# Nanobody mutants against S-layer protein SbsC C-terminal domain-containing protein

Target: MTSLTVTSVAGSTSGSTAITVEPGLSSGNSYKYKTAANPTMPSTGQECKTGYTAWKGTDDIAATAGQKIVVAEVDANNKCVGAGMTAVTVKE

Starting nanobody (numbered sequentially, like the target): QVQLVESGGALVQPGGSLRLSCAASGFTISNKLVRWYRQAPGKEREWVAGMGSRNGGISYEDSVKGRFTISRDDARNTVYLQMNSLKPEDTAVYYCNVVLPEQYWGQGTQVTVSS

All structures and binding effects here come from computation, not experiment.

## R35N/S53T

The binder's Arg35 hydrogen-bonds to the target's Thr58 backbone and forms a salt bridge with Asp60, while binder Ser53 grazes target Val21, Glu22 and Gly24. What do asparagine and threonine do here?

Result: The pair is predicted to be severely damaging. No reliable bound arrangement emerges, perhaps because asparagine lacks arginine's reach and charge.

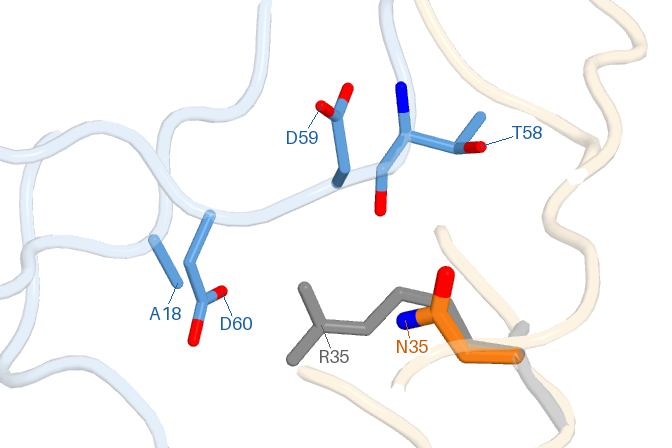
R35N laid onto the earlier pose near target Thr58 and Asp60, with the old side chain gray, the new one orange and target residues blue. Throughout, dashed lines are the polar contacts of just the one model drawn; a bond that most other predictions lack is treated as absent in the text.

## G52Q

Binder Gly52, in CDR2, only brushes target Thr58. How does glutamine fare?

Result: Predicted binding is stronger, and this mutant becomes the working design. Gln52 hydrogen-bonds to the backbone of target Ile19, Val21 and Gly57 and rests against Thr20 and Thr58. Its amide probably reaches backbone groups that glycine cannot.

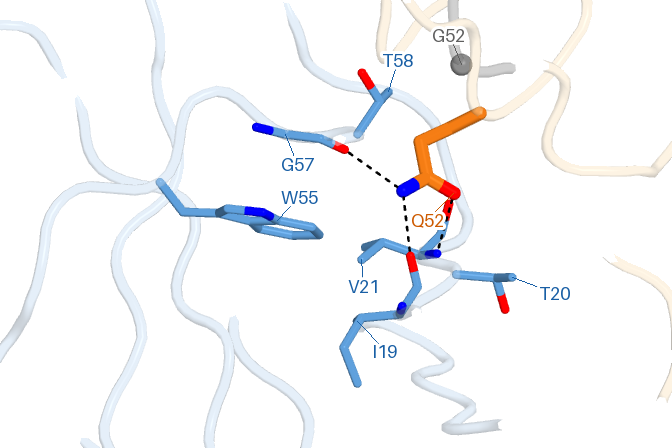
G52Q with target Ile19, Thr20, Val21, Gly57 and Thr58.

## L33W/G57Y

In CDR1, binder Leu33 lies against target Thr20 and Thr58. Binder Gly57 skims target Gly24, Leu25, Tyr31 and Thr58. What follows when both become aromatic?

Result: The changes are predicted to be advantageous, and both join Gln52 in the working design. Trp33 keeps leucine's partners, adds target Val21 and Trp55, and hydrogen-bonds to Glu22 and the Val21 backbone. Tyr57 meets target Leu25 and bonds to the Lys56 backbone.

The pose shifts: binder Arg35 trades its salt bridge for a bond to the target's Ile19 backbone, and binder Tyr37 bonds to Asp60. Broader packing plausibly helps, though neither ring can be credited alone.

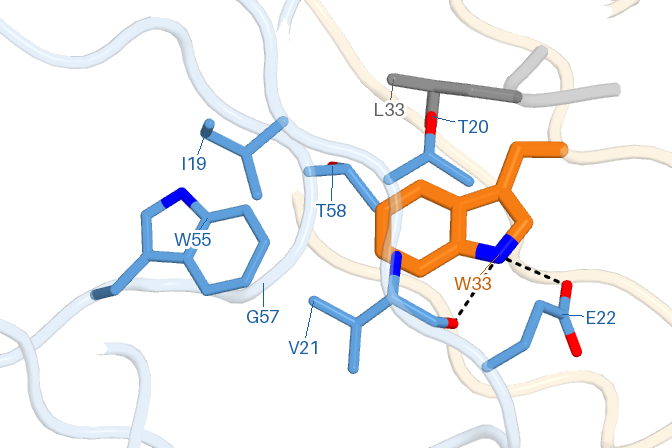
L33W with target Thr20, Val21, Glu22, Trp55 and Thr58.

## N55K

Binder Asn55, in CDR2, has no lasting target contact. Does a positive charge matter here?

Result: The change is predicted to be neutral, so Asn55 stays. Lysine finds no steady partner either, which likely explains the indifference.

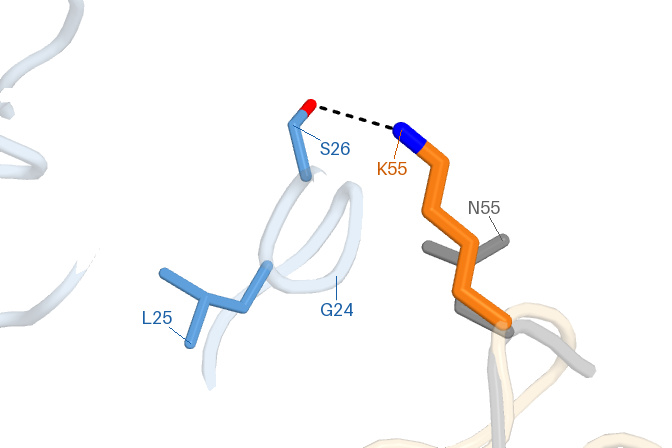
N55K near target Gly24, Leu25 and Ser26.

## R35Y/Y57D

Binder Arg35 now bonds to the backbone of target Ile19 and Thr58, while binder Tyr57 touches Leu25 and bonds to the Lys56 backbone. Can tyrosine and aspartate take over?

Result: Predicted binding is far weaker, with no dependable pose. Tyrosine may fit poorly into arginine's space, and aspartate offers little to a hydrophobic leucine; either could be responsible.

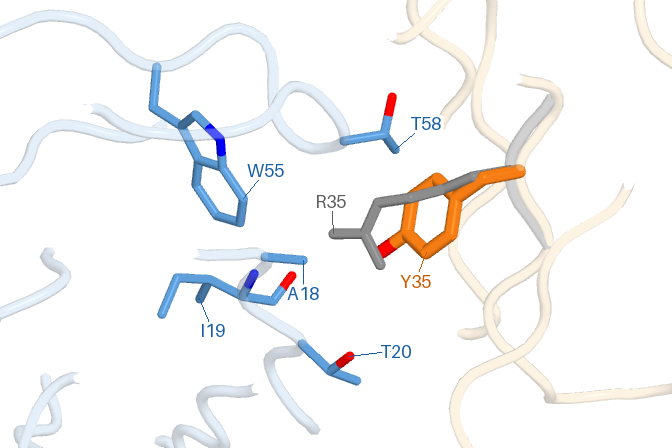
R35Y laid onto the earlier pose near target Ile19, Thr20 and Thr58.

## Y57S/S59G

Close to Tyr57 and its target partner Leu25, binder Ser59 nestles against target Lys56 and hydrogen-bonds to the Lys56 backbone and to Thr58. What happens when both binder residues shrink?

Result: This mutant is predicted to be highly deleterious. Ser57 hardly reaches Leu25, and Gly59 only grazes Lys56 and Thr58. Losing a ring and a bonding hydroxyl together probably loosens CDR2.

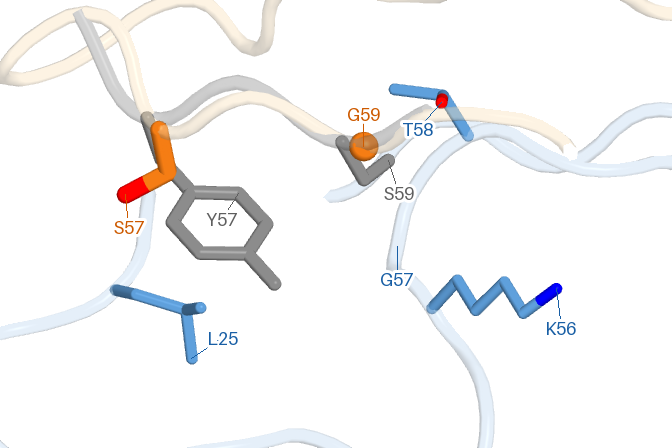
Y57S/S59G with target Leu25, Lys56, Gly57 and Thr58.

## W33L/S53G

Binder Trp33 spans target Thr20, Val21, Trp55 and Thr58, and both it and binder Ser53 hydrogen-bond to Glu22. How do leucine and glycine compare?

Result: Predicted binding is weaker, and the working design stands. Leu33 touches only Thr20 and Thr58, and neither new residue bonds to Glu22. Binder Arg35 regains its salt bridge, apparently too little to offset the losses.

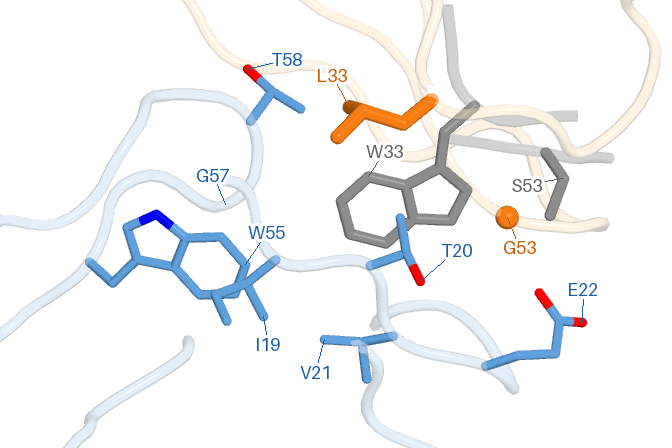
W33L/S53G with target Thr20, Val21, Glu22, Trp55 and Thr58.

## Y57R/V99L

Binder Tyr57 contacts target Leu25 and Lys56, and binder Val99, in CDR3, leans on target Val9. What do arginine and leucine bring?

Result: Together they are predicted to be very damaging. Arg57 still meets Leu25 but bonds to the backbone of target Asn29 instead of Lys56, while Leu99 turns to Thr20. Binder Glu44, Arg45 and Ser59 each lose a hydrogen bond, suggesting a disturbance across the interface.

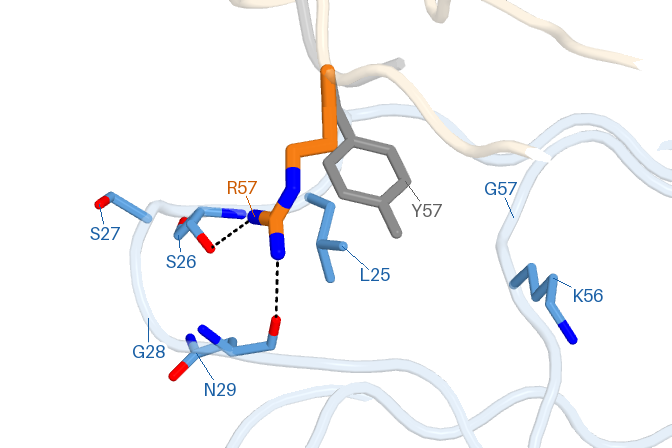
Y57R with target Leu25, Asn29 and Lys56.

## Q103I

Binder Gln103, in CDR3, sits against target Val9. What is the effect of a branched hydrophobic residue?

Result: Isoleucine is predicted to be tolerated, without a gain, and is not kept. It touches target Gly11 and Ala18. Binder Arg35 recovers its salt bridge while binder Glu44 loses hold of target Thr13 and Ser14, so the shifts may cancel.

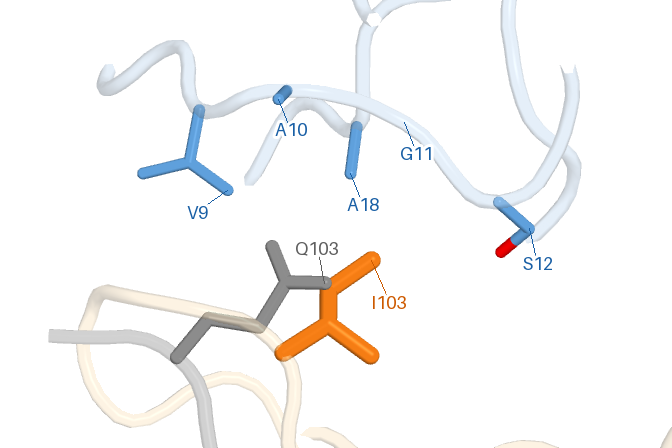
Q103I with target Val9, Gly11 and Ala18.

## R35E/S59A

Binder Arg35 and Ser59 both hydrogen-bond to target Thr58, and also to the backbone of Ile19 and Lys56, respectively. Can glutamate and alanine substitute?

Result: Much weaker binding is predicted, and no convincing complex forms. Neither new side chain can donate a hydrogen bond, and glutamate may also repel target Asp60.

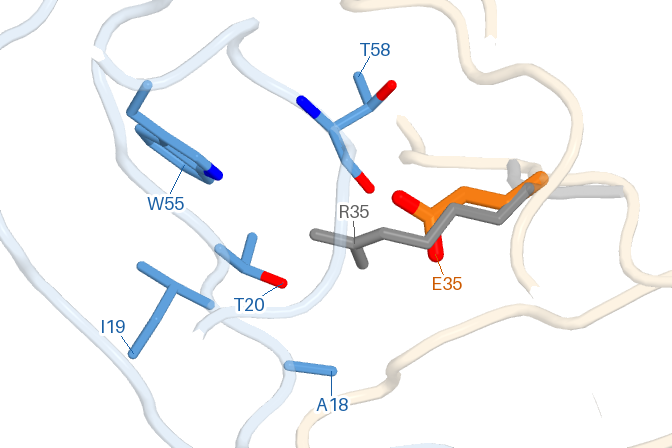
R35E laid onto the earlier pose near target Ile19, Thr20 and Thr58.

## N31G

Binder Asn31, in CDR1, makes no persistent contact with the target. Does removing its side chain matter?

Result: Predicted binding is essentially unchanged, and Asn31 remains. Glycine also lacks steady contacts, so this position seems to lie outside the interface.

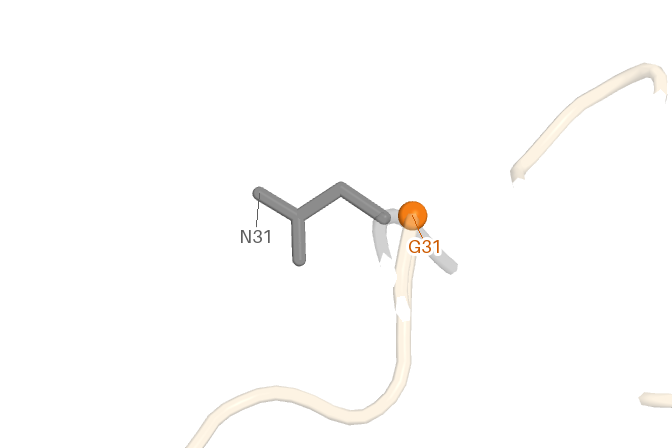
N31G, with no target residue near enough to draw.

## R35H

Binder Arg35 lies along target Thr58 and bonds to its backbone and that of Ile19. How does histidine do in its place?

Result: This single change is predicted to be severely deleterious, leaving no trustworthy pose. Histidine is shorter and mostly uncharged, and probably cannot bridge the two backbone sites. Losing Arg35 might likewise suffice to explain the earlier double mutants that replace it.

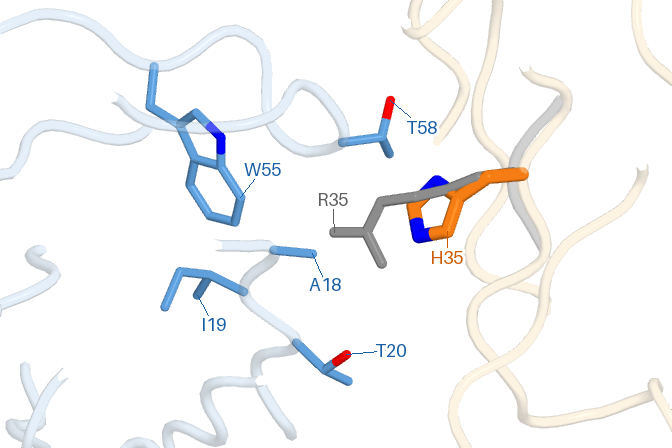
R35H laid onto the earlier pose near target Ile19, Thr20 and Thr58.

## Y57F/S59R

Binder Tyr57 and Ser59 both bond to the target's Lys56 backbone; Tyr57 also touches Leu25, and Ser59 bonds to Thr58. What if they become phenylalanine and arginine?

Result: Predicted binding is far weaker. Phe57 packs against target Leu25, Lys56 and Gly57 but has no hydroxyl for bonding. Arg59 holds Lys56 yet loses Thr58, as does the backbone of binder Gly50. Extra packing seems unable to replace these hydrogen bonds.

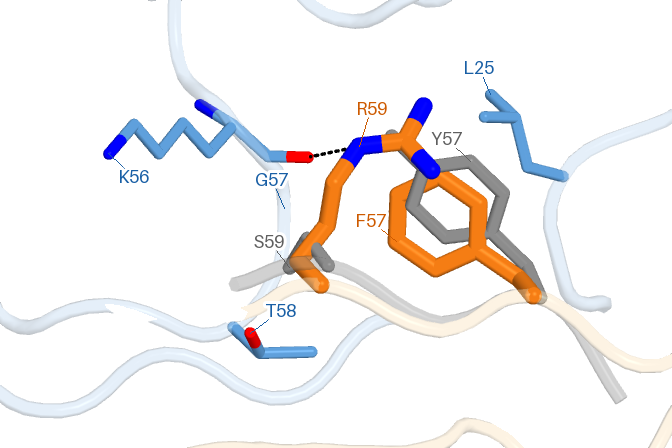
Y57F/S59R with target Leu25, Lys56, Gly57 and Thr58.

## G50S/Y57D

Binder Gly50 bonds through its backbone to target Thr58, while binder Tyr57 engages Leu25 and Lys56. How do serine and aspartate fare?

Result: The combination is predicted to be extremely damaging, and the binder finds no credible placement. Serine may crowd the close approach to Thr58, and aspartate gives up the ring; their effects cannot be separated.

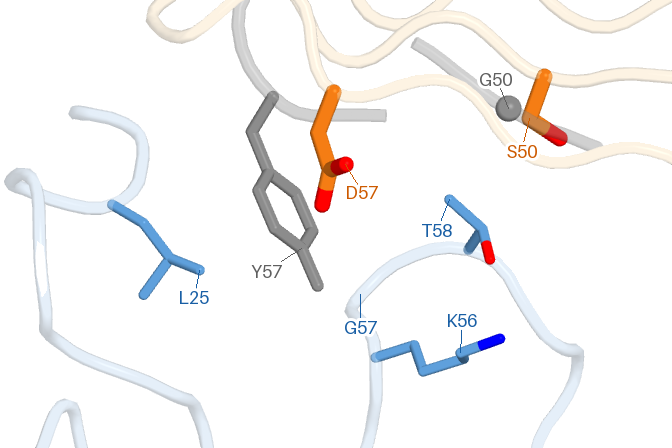
G50S/Y57D with target Leu25, Lys56, Gly57 and Thr58.

## N55W/S59L

Binder Asn55 has no stable partner, whereas binder Ser59 bonds to target Lys56 and Thr58. What do two larger, hydrophobic residues do?

Result: A steep drop in binding is predicted, with no well-defined pose. Leu59 is the likelier cause, since it replaces a bonding hydroxyl and position 55 accepts lysine, but bulky Trp55 in the binder could contribute.

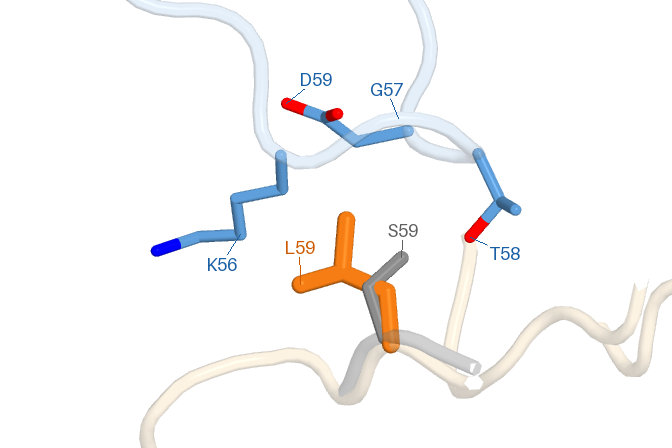
S59L laid onto the earlier pose near target Lys56, Gly57, Thr58 and Asp59.

## E102R

Binder Glu102, in CDR3, holds no steady target contact. Does reversing its charge make a difference?

Result: The reversal is predicted to be neutral and is not adopted. Arg102 also lacks a steady partner. Elsewhere, binder Arg54 pairs with target Glu22 and binder Asn55 bonds to the Leu25 backbone, without a net predicted benefit.

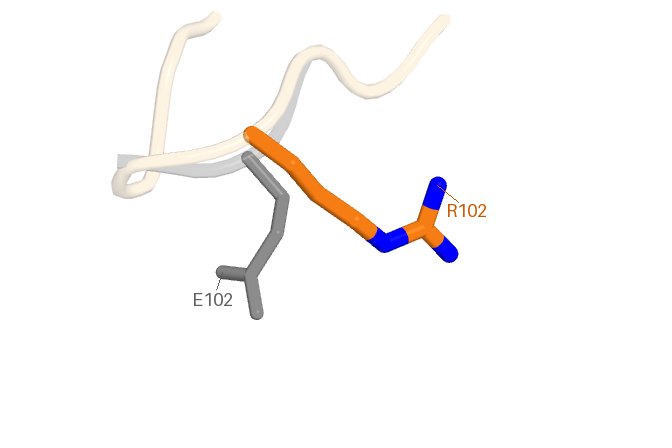
E102R, with no target residue within drawing range.

## The final design and what the target wants

The best design carries L33W/G52Q/G57Y. Its modelled interface is confident, and its predicted binding is far stronger than that of the starting nanobody.

Final sequence: QVQLVESGGALVQPGGSLRLSCAASGFTISNKWVRWYRQAPGKEREWVAGMQSRNGYISYEDSVKGRFTISRDDARNTVYLQMNSLKPEDTAVYYCNVVLPEQYWGQGTQVTVSS

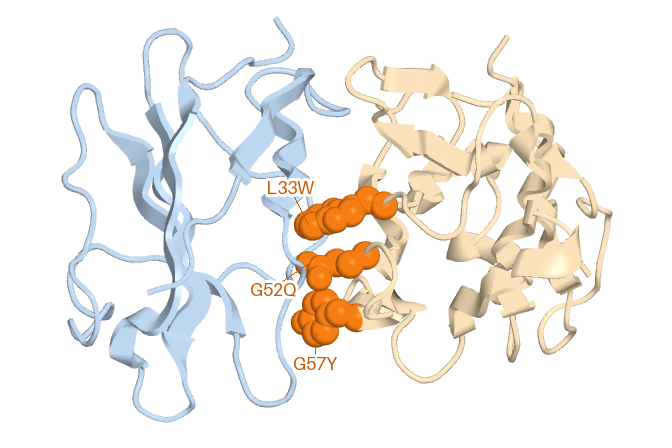
The final complex, target pale blue and binder pale orange, with side chains that differ from the start as orange spheres.

The predictions favor a binder that hydrogen-bonds to exposed target backbone around Ile19 to Val21 and Lys56 to Thr58. The best evidence is for long, polar side chains: arginine at binder position 35, and glutamine at 52, which ends up bonding to target Tyr31 and the Leu25 backbone.

Paired changes suggest aromatics that also donate hydrogen bonds: Trp33 against target Thr20 to Glu22, and Tyr57 against Leu25 and Lys56. They also support keeping small binder residues, with Gly50 and Ser59 beside target Thr58, and Ser53 beside Glu22. In the framework, Tyr37, Glu44, Arg45, Trp47 and Asp62 add contacts but are untested.

Binder positions 31, 55, 102 and 103 each tolerate the single change tried, without predicted gain. The predictions argue against replacing Arg35, shrinking the aromatics, or giving up the hydroxyls of Tyr57 and Ser59.